Biochemist: The surface this nanobody covers is a strand edge and the neighbouring helices of sarcosine oxidase subunit gamma, from an unclassified Mesorhizobium.

The target, possibly a single domain, reads: MTDLSHGRTAIRIAGPKAEWVLAKFFAIDFALPAFPIGSGRSTTHHDVFAQIQRTGADQFDIYVFRSFARSFWKALCHASEEVGYEVQ

The starting nanobody reads: QVQLQESGGGLVQAGGSLRLSCAASGRTSGIIFMAWFRQTPGKEREFVAAIIWSVGVTLYADSVKGRLTISRGNAKNTVSLQMNVLKPDDTAVYYCAAALRGRPELFSYWGQGTQVTVSS

Co-folded model of the target and the binder:
């Protein structure tokens, strides 16, 4: 299977704690002064490239290669448990 | 041990709206995500939207952002998918799914699905 369409999957993440969730597995400063609305960053997690754009105060668009999808969901699950544990 | 029941599917004209609902019952305390996926015949199941249960953070596939909204429903352990400005390409069987702590598969529980058909 060739990945001719784009080679990337795009996901929008939103909510008051979106920065907190993203910070659990991407090593960049997501705070608004360091990551203004309309700006983007490229980063990696376990050798998987991601492009992340802030599209609003509590909203980001994340672009990852198709092969990342399973790893991304697994990492997000792990990060979500940590955030949930901390707020309980 | 978790059961998921979808409702709200049906036939709608392009540009119209539907609201899908999914209720989780049984051993629901371990739910991490609730999510919607969709599938058309002959294609792989496609992620649509998810909500991280503990913190309410929502995620959306690019193809549906701005048109579909996932939220917690009125009833306990219920999620809704508000679907606006529907297009024929949104025609699919929509599945509710749950990810639970401690399961080897990420999404281990699935509903039976509800058909959404968007006519032009």

Numbering runs sequentially along each chain, without an antibody scheme. How do the two meet?

Structural biologist: The binder's CDR2 and adjoining framework form backbone hydrogen bonds with the target strand at Ala10, Arg12 and Ala14. CDR1 and CDR3 cover the target helix bearing Trp73, Cys77 and Glu81. Every structure and binding effect here is computed, not measured.

Biochemist: Take T58R in CDR2, where Thr58 hydrogen-bonds to the backbone of target Ala14. Is the variant predicted to be stronger or weaker than the start?

Structural biologist: Neither, about on par, so the start remains the running best. Arginine keeps the backbone-to-backbone bond but loses threonine's additional one, while binder Tyr60 gains contact with target Arg12. The main chain probably does the essential work here.

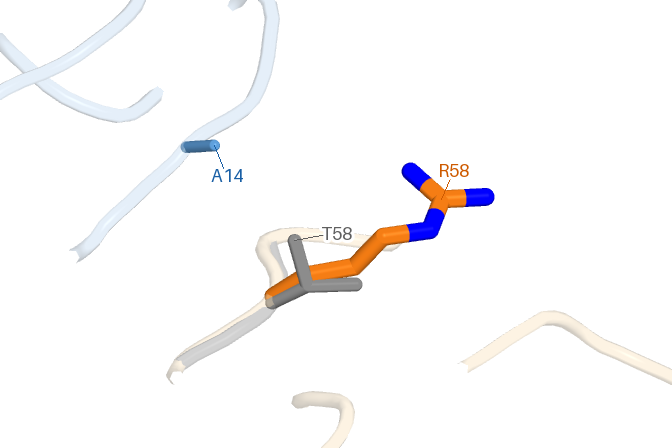
T58R beside target Ala14, with the old side chain gray, the new one orange and target residues blue. Throughout, dashed lines are the polar contacts of just the one model drawn; some don't hold up in repeat predictions, and the text doesn't count them.

Biochemist: In CDR2, Ser54 grazes target Ser80, Gly84 and Val87, and Val57 rests against Ile13, Lys17 and Ala18. In which direction does S54T/V57W push predicted binding?

Structural biologist: Sharply downward, with no reliable placement of the binder. Tryptophan may be too large for valine's niche, though the threonine could contribute.

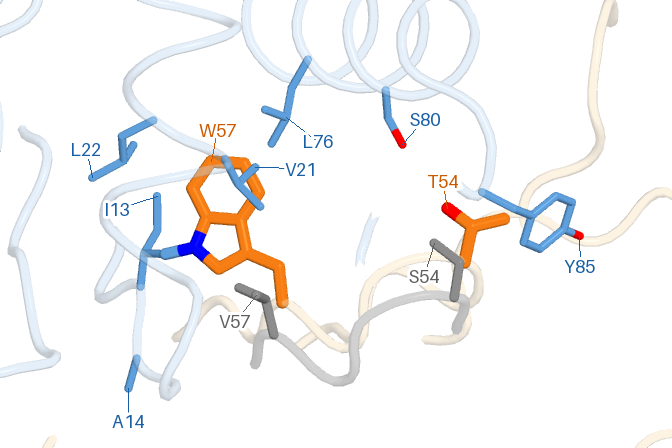
S54T/V57W with target Ile13, Ala14, Val21 and Ser80.

Biochemist: In CDR1, Ile32 lies against target Ser80 and Glu81, and Phe33 against Trp73, Leu76 and Cys77. Can you tell me whether I32F/F33Y damages the interface?

Structural biologist: Yes, binding is expected to suffer badly, and the arrangement becomes uncertain. Both edits add bulk against the helix, and tyrosine brings a hydroxyl to a greasy patch. Either could be responsible.

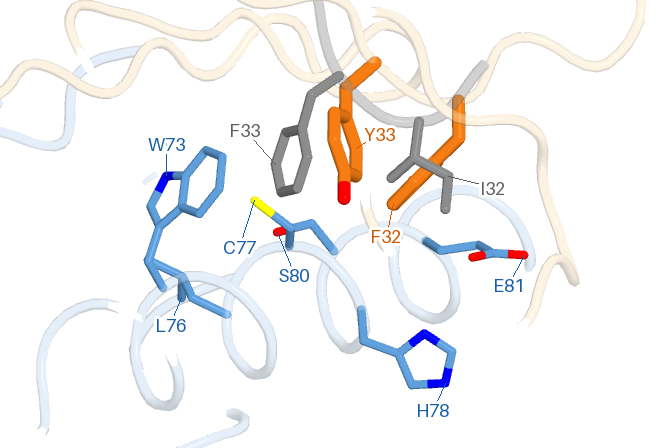
I32F/F33Y with target Trp73, Leu76, Cys77, Ser80 and Glu81.

Biochemist: F33Y/A50N pairs that same Phe33 edit with one at CDR2's Ala50, which touches target Trp73. Predicted binding up, down or flat?

Structural biologist: Far down, without a dependable pose. Polar groups may be costly to bury near Trp73. Tyr33 is common to this design and the previous one, but never appears alone.

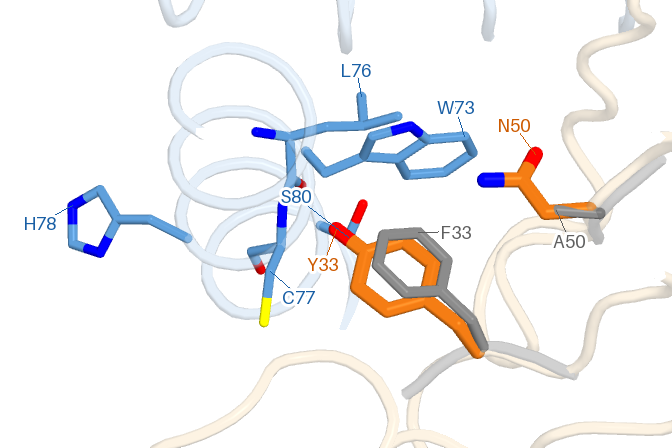
F33Y/A50N laid onto the earlier design's pose, near target Trp73, Leu76 and Cys77.

Biochemist: F33W/V57I alters the binder residues facing target Trp73 and Ile13, respectively. Is it modelled as stronger or weaker than the running best?

Structural biologist: Weaker, and its position on the target is unclear. Both side chains stay hydrophobic but grow, so crowding at either site is plausible.

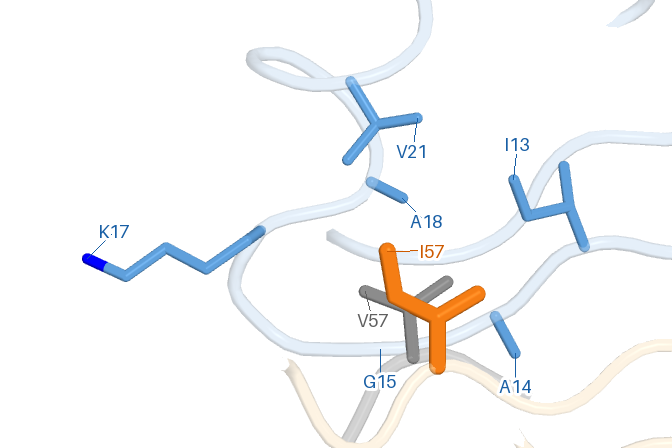
V57I with target Ile13, Ala14, Lys17 and Ala18.

Biochemist: T58V/L106P changes the threonine bonded to target Ala14 and a CDR3 leucine touching Trp73 and Cys77. Which way does predicted binding move?

Structural biologist: Upward, making this the running best. Val58 keeps the backbone bond and nestles against Ala14. Pro106 meets Trp73 and Lys74, and binder Glu105 gains a salt bridge to target Arg70. Valine suits a strand and proline may steady the loop, but I cannot divide the credit.

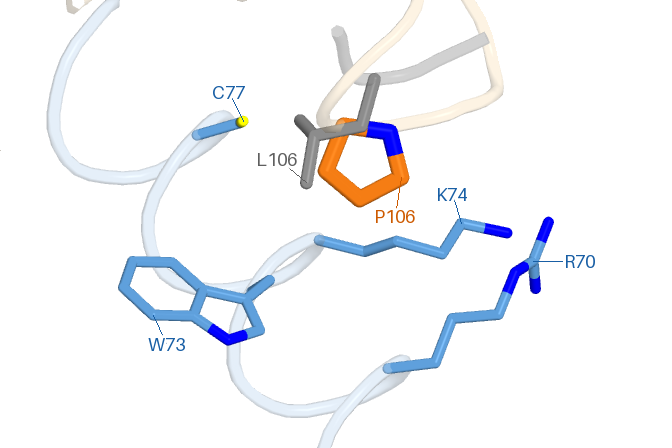
L106P with target Arg70, Trp73, Lys74 and Cys77.

Biochemist: CDR3's Ala99 only just reaches target Cys77. Does A99F harm the interface?

Structural biologist: No, binding is expected to hold, and Ala99 stays. The ring settles against Cys77, but contacts shift elsewhere, with binder Leu59 and Pro106 both leaving target Trp73. Gains and losses may cancel.

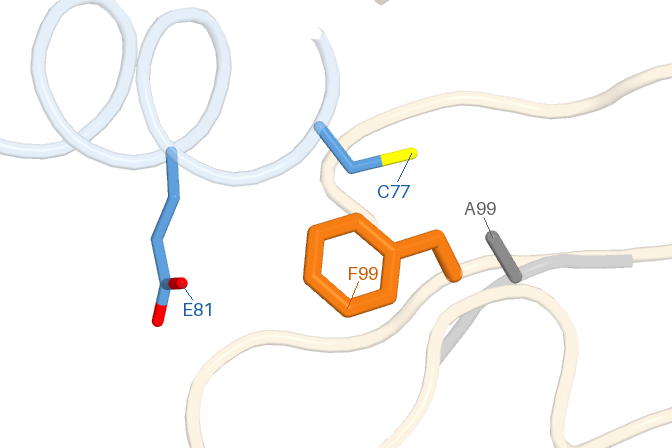
A99F with target Cys77 and Glu81.

Biochemist: CDR2's Ser54 now brushes target Ser80 and Gly84. Up, down or flat for computed binding after S54P?

Structural biologist: Flat, so serine stays. Proline sits against Gly84, but this peripheral contact apparently adds little.

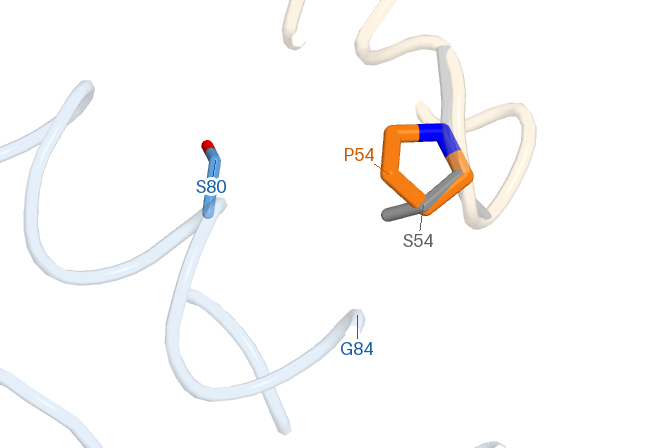
S54P with target Ser80 and Gly84.

Biochemist: In CDR3, Pro106 touches target Trp73 and Lys74, and Phe107 also touches Trp73. Is P106Y/F107A a stronger or weaker binder in the prediction?

Structural biologist: Much weaker. Tyr106 moves to target Cys77 and His78, hydrogen-bonding to His78 and Glu81, while Ala107 has no lasting contact. The salt bridge from binder Glu105 to Arg70 goes too. The new bonds probably cannot repay the lost cover over Trp73.

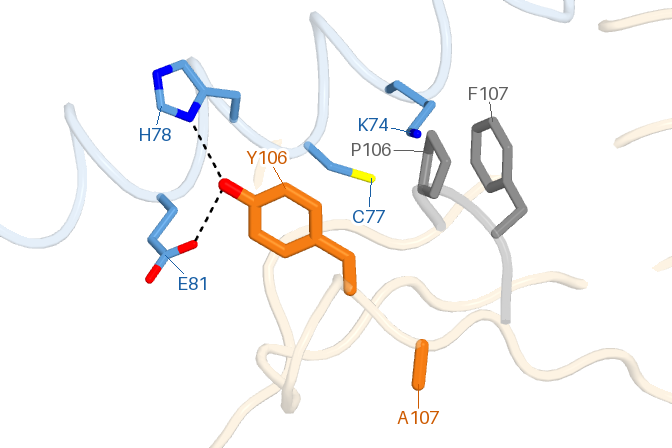
P106Y/F107A with the old binder laid onto the new pose, near target Lys74, Cys77, His78 and Glu81.

Biochemist: CDR2's Leu59 contacts target Ile11, Ile13, Trp73 and Leu76, and Pro106 lies by Trp73 and Lys74. Where does L59Y/P106V send predicted binding?

Structural biologist: Steeply downward, with no trustworthy pose. Tyrosine may overfill the hydrophobic hollow between strand and helix, and losing proline may loosen CDR3.

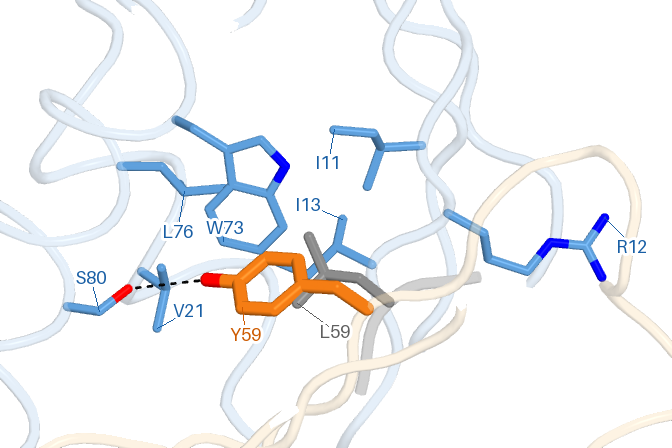
L59Y with target Ile11, Ile13, Trp73 and Leu76.

Biochemist: Binder Phe33 touches target Trp73 and Cys77. CDR3's Arg101 touches Tyr85 and forms a salt bridge with Glu81. Would F33S/R101F damage the interface?

Structural biologist: Yes, predicted binding suffers greatly, and the binder finds no convincing placement. Serine removes hydrophobic bulk and phenylalanine removes the charge pair. This design cannot separate those losses.

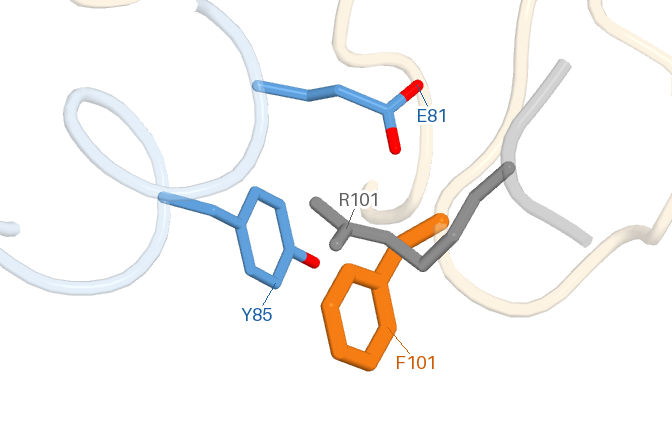
R101F with target Glu81 and Tyr85.

Biochemist: A99H returns to the binder alanine skimming target Cys77. Expected binding up, down or flat?

Structural biologist: Up, and it becomes the running best. His99 and binder Pro106 both gain contact with Cys77, although binder Phe33 and Leu59 leave Trp73, and Arg101 eases away from Glu81. Phenylalanine also reached Cys77, so that contact doesn't explain the gain. A smaller, polar ring may be better suited to sit near Glu81.

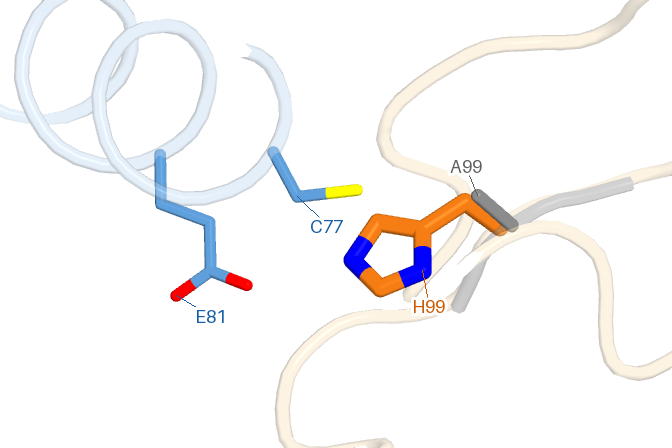
A99H with target Cys77 and Glu81.

Biochemist: CDR2's Ile52 rests on target Val21 and Ser80, while Arg101 now only grazes Glu81 and Tyr85. Is I52T/R101Y predicted stronger or weaker than the running best?

Structural biologist: Far weaker. Tyr101 lies against Glu81 and Tyr85, but Thr52 loses Val21 and scarcely reaches Ser80, and binder Val57 leaves target Ala18. The shorter, polar threonine probably leaves a hydrophobic gap.

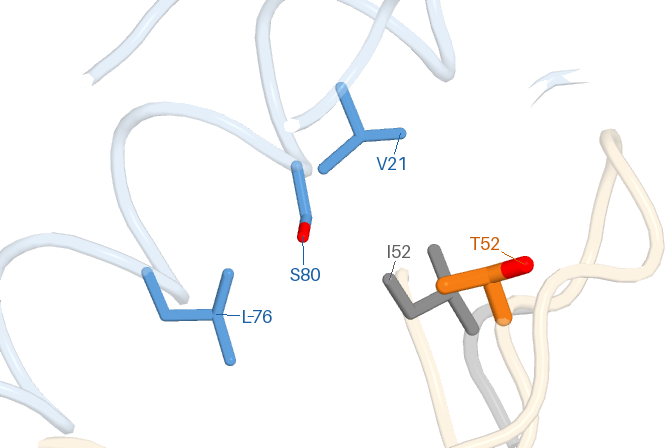
I52T with target Val21, Leu76 and Ser80.

Biochemist: Binder Phe33 now sits against target Cys77 and Ser80, with Arg101 still skimming Glu81 and Tyr85. In which direction does F33I/R101Y push modelled binding?

Structural biologist: Upward, giving a new running best. Ile33 keeps both contacts, Tyr101 meets Glu81, and binder Val55 gains target Trp20. A compact hydrophobe may fit the helix better, though neither edit is isolated. Since Tyr101 is tolerated here, I52T looks the likelier cause of the previous drop.

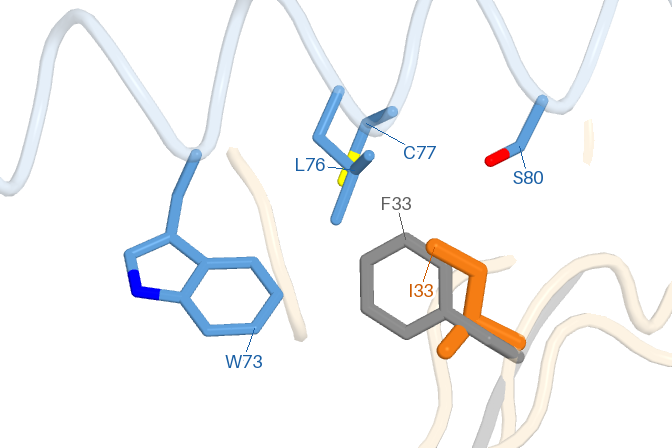
F33I with target Trp73, Leu76, Cys77 and Ser80.

Biochemist: Binder Ser54 lightly touches target Val83 and Gly84, and Leu59 sits among Ile11, Ile13 and Leu76. Does S54D/L59Q hurt the interface?

Structural biologist: Yes, binding likely suffers severely, and no pose is predicted with certainty. Burying glutamine's amide among hydrophobic residues is a plausible cause, although aspartate's charge may also matter.

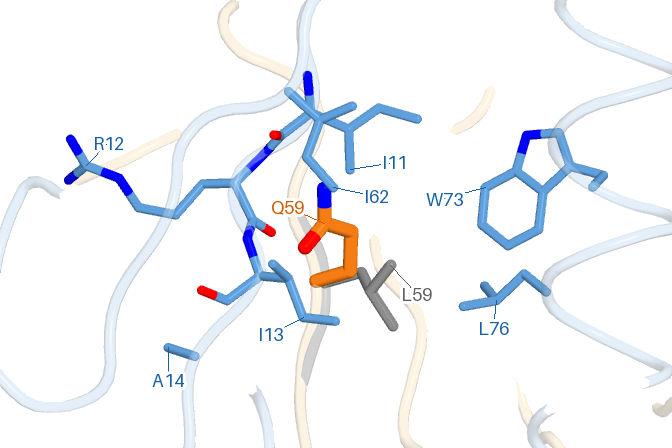
L59Q laid onto the earlier design's pose, near target Ile11, Ile13, Trp73 and Leu76.

Biochemist: Binder Tyr101 leans on target Glu81. Up, down or flat for predicted binding after Y101D?

Structural biologist: Flat, so tyrosine stays. Asp101 touches and hydrogen-bonds to target Tyr85, but brings like charges together at Glu81, and binder Gly102 loses its backbone bond to that glutamate. The effects may offset each other.

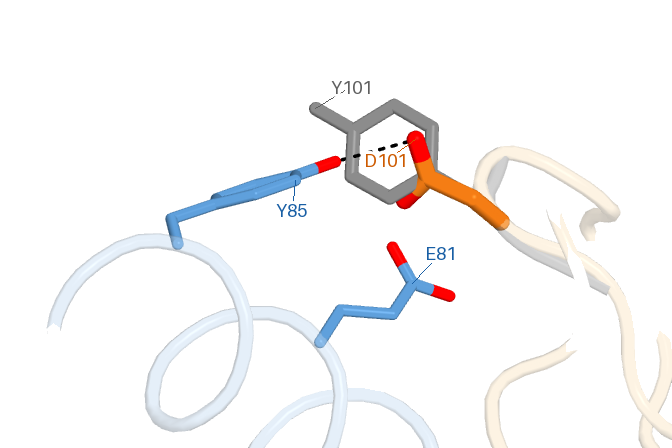
Y101D with target Glu81 and Tyr85.

Biochemist: Which design comes out best overall?

Structural biologist: The one carrying F33I/T58V/A99H/R101Y/L106P, predicted to bind far better than the start, with a confidently modelled interface.

Its sequence is: QVQLQESGGGLVQAGGSLRLSCAASGRTSGIIIMAWFRQTPGKEREFVAAIIWSVGVVLYADSVKGRLTISRGNAKNTVSLQMNVLKPDDTAVYYCAAHLYGRPEPFSYWGQGTQVTVSS

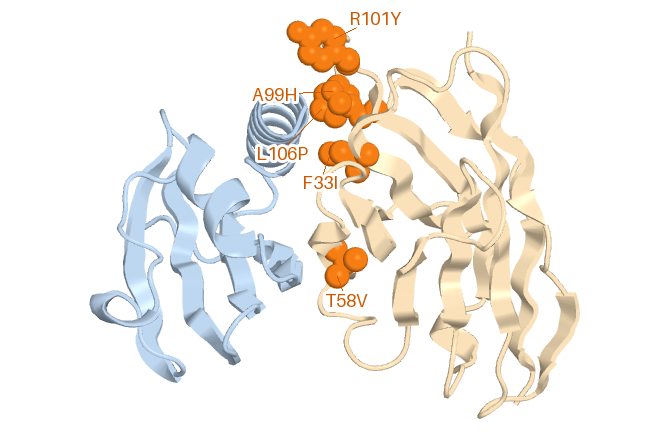
The whole final complex, with the target pale blue, the binder pale orange and side chains that differ from the start as orange spheres.

Biochemist: So what does this target want from a binder?

Structural biologist: The predictions favor backbone pairing from binder positions 58, 60 and 62 to target Ala14, Arg12 and Ala10. Beside that, they favor moderately sized hydrophobic side chains: binder Ile52 at target Val21, Val57 at Ile13 and Ala18, and Leu59 among Ile11, Ile13 and Leu76.

Along the helix, they favor binder Ile33 against target Cys77 and Ser80, with Phe47, Pro106 and Phe107 covering Trp73. Polar residues suit the charged flanks. In the final model, binder His99 touches Cys77 and hydrogen-bonds to Glu81, while Glu105 pairs with Arg70 and Lys74. Binder position 101 accepts tyrosine or aspartate, and 54 serine or proline.

The predictions argue against extra bulk at binder positions 33, 57 and 59, polar side chains at 33, 52 and 59, and trimming Phe107. Those warnings all come from paired edits, so each is an inference about which partner did the harm.